Edits to a minibinder for the MUG56 PH domain

The target is the PH domain of MUG56, a forespore membrane adapter protein from Schizosaccharomyces pombe: PTPVEGYLIRLTSSTGRKTRYGRMFHKELYFAIFNNFLFAIQPDSVLPLSMLSKSLNLDDKLPFLSNNENDKYVYEFDPFKIANCRASGLNETIDSSVRESFLLLLQAERKRELDMLTIADSFLDLSRVESVCPVEDVEERNIFEITMTNGMKLVFQSYCERTRNLWINKITEVAS

The starting binder has 74 residues: MSLYDFRDAFIEAAEQGTEEGKKIKKLVRTLLVLRGFLPDDSEPLRIIEAFVKGEISVEDAQARLDAILEELRQ

A model of the two together, with the target as the first chain:
């Protein structure tokens, strides 16, 4: 599944600048794609989507959505997992307890998304993206660069190459 | 959302970090959230148009958008 939110390290300022001394930033932020926009949120203000069912004590009632070993440094998640499961589950006879837990989780996801986006520090208009490509660097791994139509370049680092490639693919898809 | 082009000048101003820019950034952020959750509701865009025309203040626009947001949260 293509990631639509998660932690990234931003290596430039929000406007593509380096520090005064020419060094890159290393600011971890939580990023979420919502419609055509990439929102940046302070990481201590967000409960990651992958942790939501655990925080509601629903893991044992919805084991098919089982969480990975989740921490803020490594994230792979499918934000459409519950919607896909809901479509499948609604076409089958399911236990009423599972249905209630599933509906509770859907409500929590909607509220979480609304709350998170309303406190975002910044947003980027992905309809103005010219290109997104990987950056190969001697010292840094898992880097990609977004180039905006006005020439602004934003550089990001993910925690693994697979996640970097998923972010590139998703941003490219939204930008097209 | 991407079709409404008033935003370029206001987004650029919001990125400058002035107190006025911070208010505009918050207003635009709220608009984008409302447009995504309520795509068929024309009221948020009408409120922003009134602000852009100078008919209401940024504070008034924000308050009206926040009221819509609060209804959505219930």
């Amino acid at each position: 599944p293509t990631p639509v939110e998660g932690y990234l390290i931003r290596l430039t300022s929000s406007t593509g600048r380096k520090t005064r001394y020419g060094r890159m930033f290393h600011k971890e932020l939580y990023f979420a794609i919502f419609n055509n926009f990439l929102f940046a949120i302070q990481p201590d203000s967000v409960l990651p989507l992958s942790m939501l069912s655990k925080s509601l004590n629903l893991d044992d009632k919805l084991p098919f959505l089982s969480n990975n070993e989740n921490d803020k440094y490594v994230y792979e998640f499918d934000p459409f997992k519950i919607a896909n499961c809901r479509a499948s589950g609604l076409n089958e006879t399911i236990d009423s307890s599972v249905r209630e837990s599933f509906l509770l989780l859907l409500q929590a996801e909607r509220k979480r998304e609304l709350d998170m986006l309303t406190i975002a520090d910044s947003f980027l208009d992905l309809s103005r993206v010219e290109s997104v490509c990987p950056v190969e660097d001697v010292e840094e791994r898992n880097i990609f660069e977004i180039t905006m139509t006005n020439g602004m370049k934003l550089v990001f680092q993910s925690y693994c190459e697979r996640t970097r490639n998923l972010w590139i693919n998703k941003i490219t898809e939204v930008a097209s | 959302m991407s079709l409404y082009d008033f935003r370029d000048a206001f987004i650029e101003a919001a990125e400058q970090g002035t107190e006025e820019g911070k208010k505009i950034k918050k207003l635009v952020r709220t608009l984008l959230v409302l447009r995504g959750f309520l795509p068929d509701d024309s009221e948020p865009l009408r409120i922003i148009e009134a602000f852009v025309k100078g008919e209401i203040s940024v504070e008034d626009a924000q308050a009206r958008l926040d009221a819509i947001l609060e209804e959505l949260r219930q």

The site spans strands carrying the target's aromatic F34, F37, F39 and F123, and a helix carrying L114, D115, L117 and T118. The target's N35, D125 and R128 offer further polar groups. The binder meets this surface with helices 1, 2 and 4.

Every structure and every verdict on binding here is computed, not measured. Each trial is compared with the baseline, the best design so far.

Trial 1. What does F37W do in the binder's helix 2?

Prediction: F37W is expected to weaken binding. The binder's F37 rests against target F34, E113 and L114, and with tryptophan there the complex cannot be modelled with confidence. The larger ring may not fit between the target's strand and helix. Phenylalanine stays.

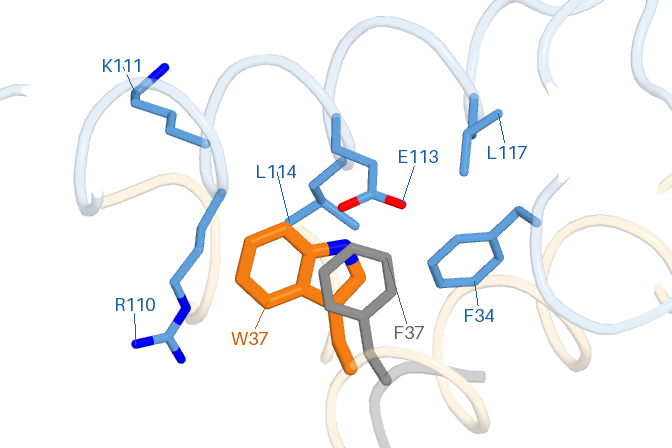
Binder edit F37W near target F34, E113 and L114, with the old side chain in gray, the new one in orange and target residues in blue. Only one of the repeated predictions is pictured each time, with dashes for its possible hydrogen bonds; some don't hold up in repeat predictions, and the text doesn't count them.

Trial 2. How does the binder fare with I11M+V28M?

Prediction: I11M+V28M leaves modelled binding about the same. Binder I11 in helix 1 and V28 in helix 2 both touch target F123, as do the methionines, while binder R7 adds packing against target D125. One nonpolar contact seems to substitute for another, and neither edit is kept.

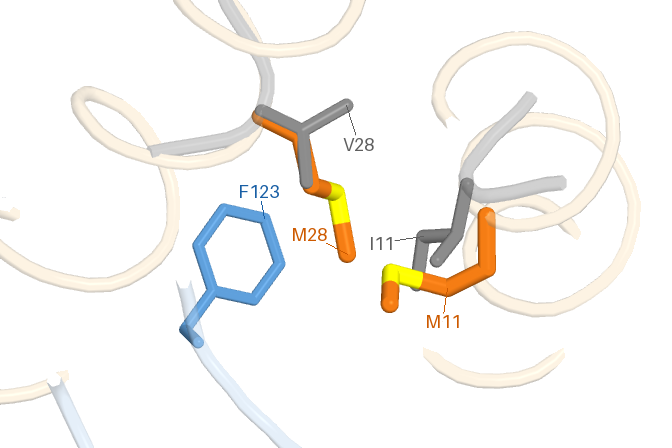
Binder edits I11M+V28M beside target F123.

Trial 3. What follows from L32F+L72E?

Prediction: L32F+L72E brings a large predicted loss. In the baseline, binder L32 in helix 2 lies against target F37 and F123, and binder L72 in helix 4 meets target L114. The variant has no reliable placement. A ring could crowd the aromatic patch, or glutamate could spoil a nonpolar contact, but this trial cannot separate the two. Both are dropped.

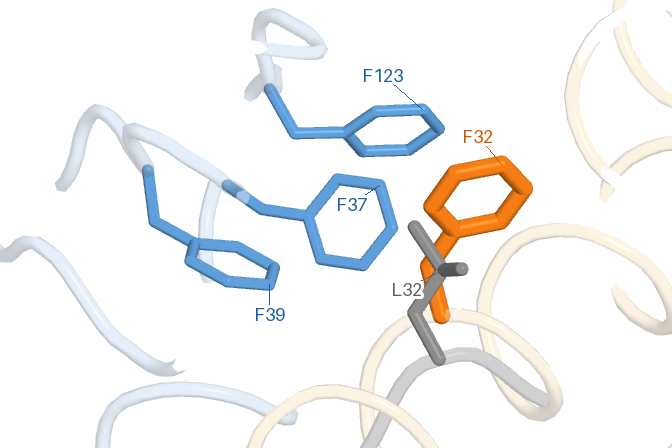
Binder edit L32F with target F37, F39 and F123.

Trial 4. What happens when R73E reverses a charge in helix 4?

Prediction: R73E is predicted to weaken binding. Binder R73 leans on target L114 and forms a salt bridge with target D115. Glutamate would put an acid beside an acid, a plausible cause, although the variant's position on the target is uncertain. Arginine remains.

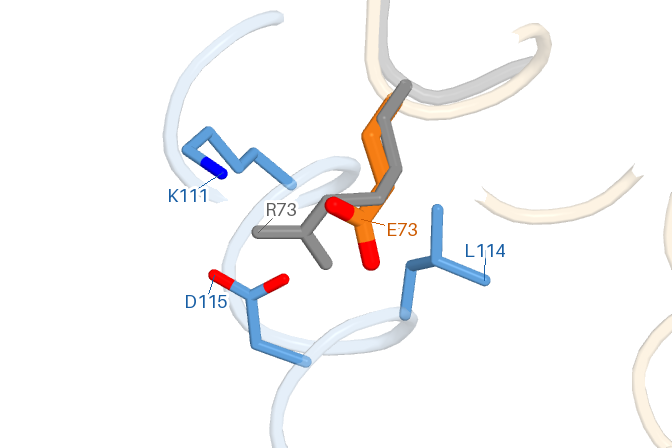
Binder edit R73E with target K111, L114 and D115.

Trial 5. What does R35N do in helix 2?

Prediction: R35N gives a predicted gain and joins the baseline. Neither arginine nor the smaller, neutral asparagine holds a steady contact with the target. Binder R7 gains packing against target D125, but that also happens in trial 2 without benefit, so the contacts do not explain this result.

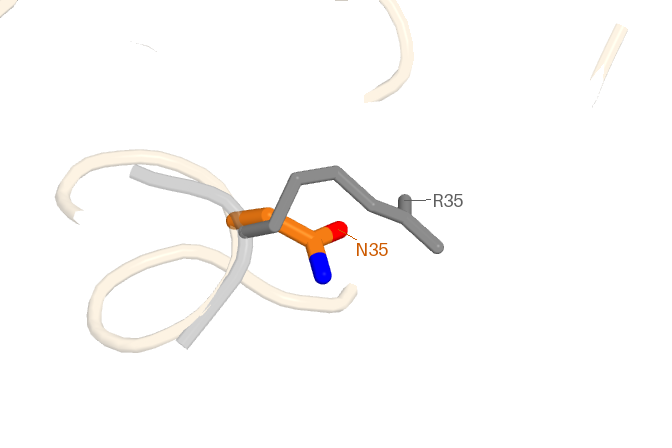
Binder edit R35N, with no target residue near enough to draw.

Trial 6. How does L32R affect the design?

Prediction: L32R is predicted to weaken binding sharply and is discarded. Binder L32 sits against target F37 and F123, whereas the arginine variant yields no trustworthy complex. A long, charged side chain probably pays heavily for leaving water to enter this nonpolar patch.

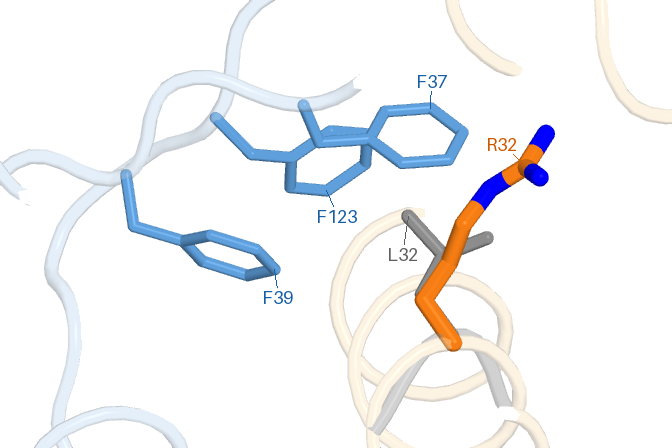
Binder edit L32R, laid onto the earlier design's pose, with target F37, F39 and F123.

Trial 7. What comes of F37E+L69F?

Prediction: For F37E+L69F, the predicted loss is large. Binder F37 touches target F34, R110, E113 and L114, while binder L69 in helix 4 meets target L114 and T118. The variant cannot be placed with confidence. Glutamate removes a ring and may repel target E113, and the new phenylalanine may crowd the target helix. Either could be responsible, and the baseline stands.

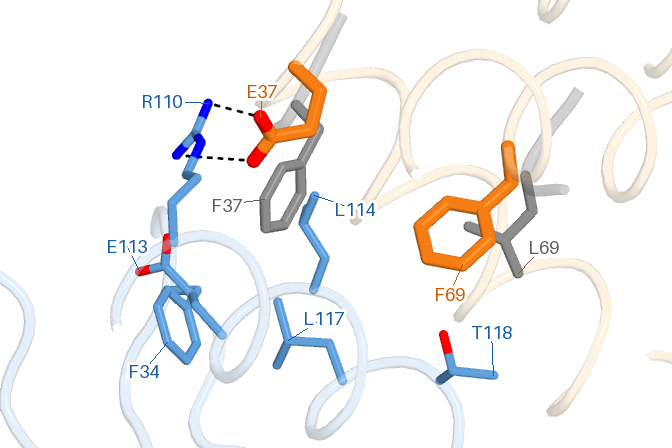
Binder edits F37E+L69F with target F34, E113, L114 and T118.

Trial 8. What about V28W+L32I, a turn apart on helix 2?

Prediction: V28W+L32I is predicted to strengthen binding greatly, and both edits are carried forward. Binder W28 keeps valine's contact with target F123. Binder I32 keeps leucine's contacts with target F37 and F123, reaches target F39, and makes a backbone hydrogen bond to target N35.

Nearby, binder K25 now meets target F123, binder V33 meets target F39, and the binder's N35 hydrogen bonds to the target's N35. A broad ring and a differently branched side chain appear to seat the helix more snugly on the aromatic strands, though neither can take the credit alone.

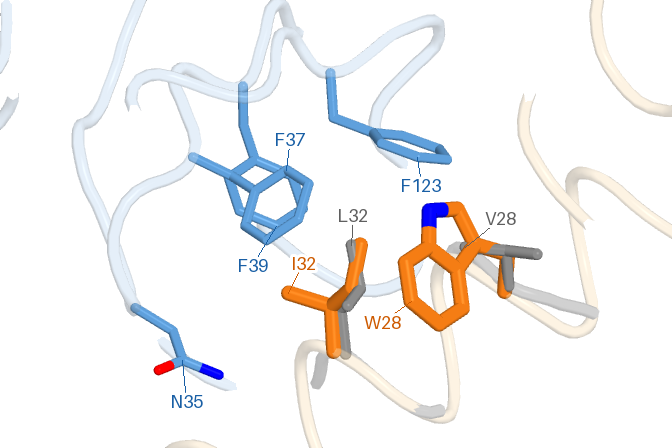
Binder edits V28W+L32I with target N35, F37, F39 and F123.

Trial 9. What does I11Q change in helix 1?

Prediction: I11Q produces a predicted gain and enters the baseline. Binder I11 only grazes target R128 at this stage, while glutamine hydrogen bonds to it. An amide oxygen can accept a hydrogen bond from arginine, which likely suits this polar spot better than a hydrocarbon does.

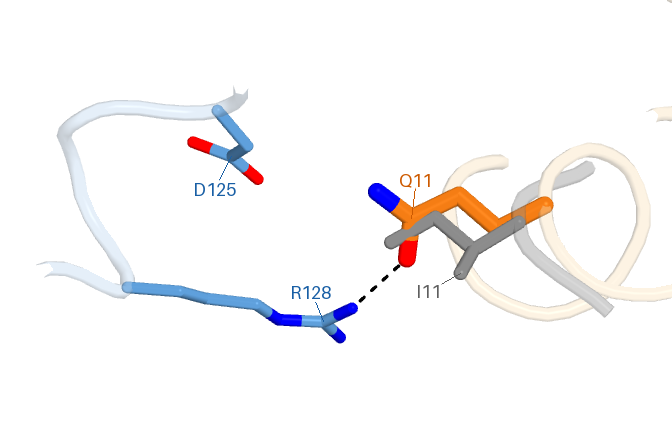
Binder edit I11Q with target D125 and R128.

Trial 10. Where does R29L+I32Y leave the design?

Prediction: R29L+I32Y causes a large predicted loss. Binder R29, in helix 2, hydrogen bonds to the backbone of target T118 and A120 and lies along target T118, I119 and F123. Leucine's side chain cannot make those bonds, and tyrosine may be too bulky for the place binder I32 fills among the target's rings. With no dependable model of the complex, the blame stays unassigned. Neither edit is kept.

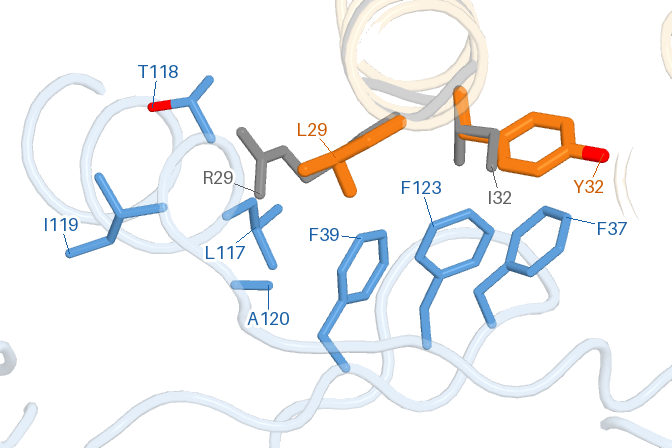
Binder edits R29L+I32Y with target F37, F39, T118, A120 and F123.

Trial 11. How does helix 4 respond to L69M+L72M?

Prediction: L69M+L72M makes little difference to predicted binding. Like the leucines before them, both methionines touch target L114, and binder M69 also touches target T118. Binder R29 loses its contact with target I119. Flexible nonpolar side chains seem to cover this surface about equally well, and the leucines stay.

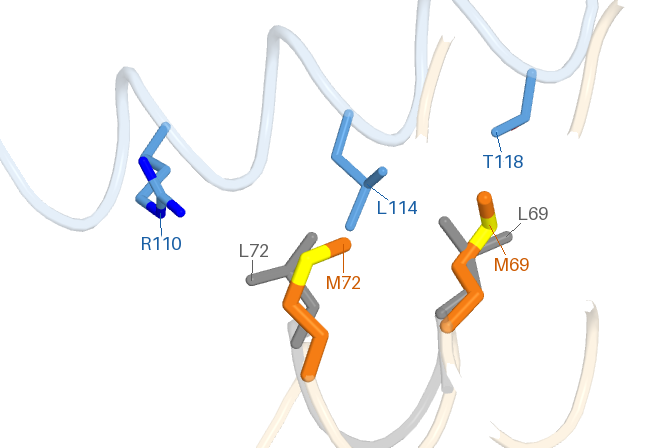
Binder edits L69M+L72M with target R110, L114 and T118.

Trial 12. What is the effect of I32A?

Prediction: I32A is predicted to weaken binding severely. Alanine retains the backbone hydrogen bond to target N35 and the contact with target F37, but no longer reaches target F39 or F123. Binder R7 also loses its salt bridge to target D125, binder K25 its hydrogen bond to the target D121 backbone, and binder R29 its packing against target T118. Although binder L3 picks up target F37, an underfilled patch seems to unsettle the wider interface. Isoleucine stays.

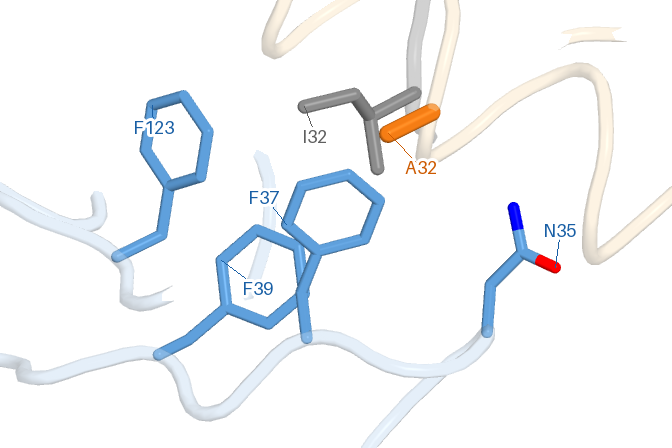
Binder edit I32A with target N35, F37, F39 and F123.

Trial 13. What happens with L69V in helix 4?

Prediction: With L69V, expected binding is essentially unchanged. The shorter valine keeps leucine's contact with target L114 but gives up target T118, while binder R29 gains packing against target A120. Reaching target T118 from here appears to be optional. The baseline keeps leucine.

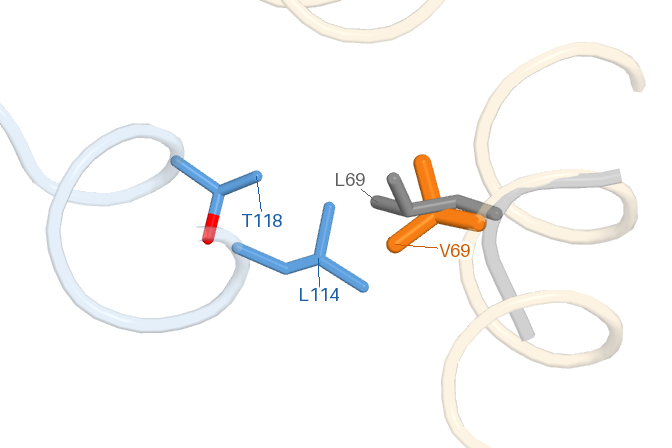
Binder edit L69V with target L114 and T118.

Trial 14. What does L3P do near the start of helix 1?

Prediction: L3P leads to a predicted loss and is set aside. Binder L3 just brushes target N35 and F37, and proline makes no lasting contact. Binder K25 loses its hydrogen bond to the target D121 backbone, though binder I32 gains packing against target N35. Proline's constrained backbone may alter the start of the helix and shift how the binder sits.

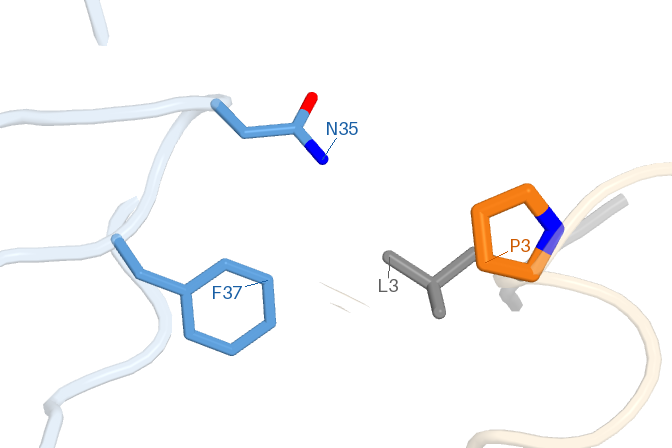
Binder edit L3P with target N35 and F37.

Trial 15. How does R7S play out in helix 1?

Prediction: R7S leaves predicted binding roughly level and is not adopted. Binder R7 forms a salt bridge with target D125 and a hydrogen bond with target S127, but also lies against the like-charged target R128. Serine instead hydrogen bonds to that arginine, while binder Q11 loses its own bond to it. Relief from repulsion may offset the lost contacts.

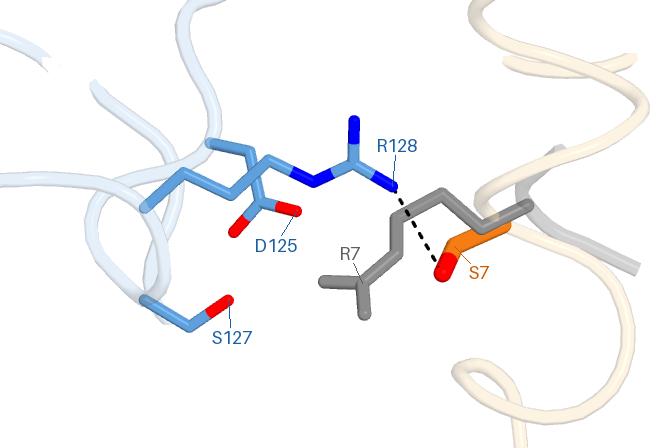
Binder edit R7S with target D125, S127 and R128.

The best design overall is the baseline set in trial 9, carrying I11Q+V28W+L32I+R35N. Its interface is modelled with confidence, and it is predicted to bind far better than the start.

Its sequence is: MSLYDFRDAFQEAAEQGTEEGKKIKKLWRTLIVLNGFLPDDSEPLRIIEAFVKGEISVEDAQARLDAILEELRQ

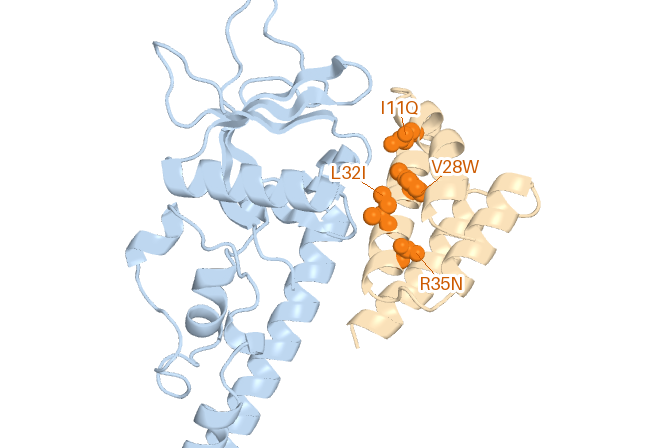
The whole final complex, with the target in pale blue, the binder in pale orange and side chains that differ from the start as orange spheres.

Against this target, the predictions favor a helix 2 fitted closely to the aromatic strands. Binder position 32 prefers a medium, branched, nonpolar side chain, at best isoleucine paired with W28. Arginine or alanine at 32 brings a large predicted loss, and aromatic rings there are suspect, though tried only alongside other edits. Binder position 37 does best with phenylalanine, and R29 with its bonds to the target backbone looks worth keeping, although no trial isolates it. Asparagine is favored over arginine at binder position 35, for unclear reasons.

On the flanks, the predictions favor glutamine at binder position 11 to partner target R128, and arginine at binder position 73 opposite target D115. Binder positions 69 and 72 accept moderately sized nonpolar side chains over target L114, and position 7 takes either arginine or serine. In the binder, the changes to avoid are charge or too little bulk at 32, tryptophan at 37, an acid at 73 and proline at 3.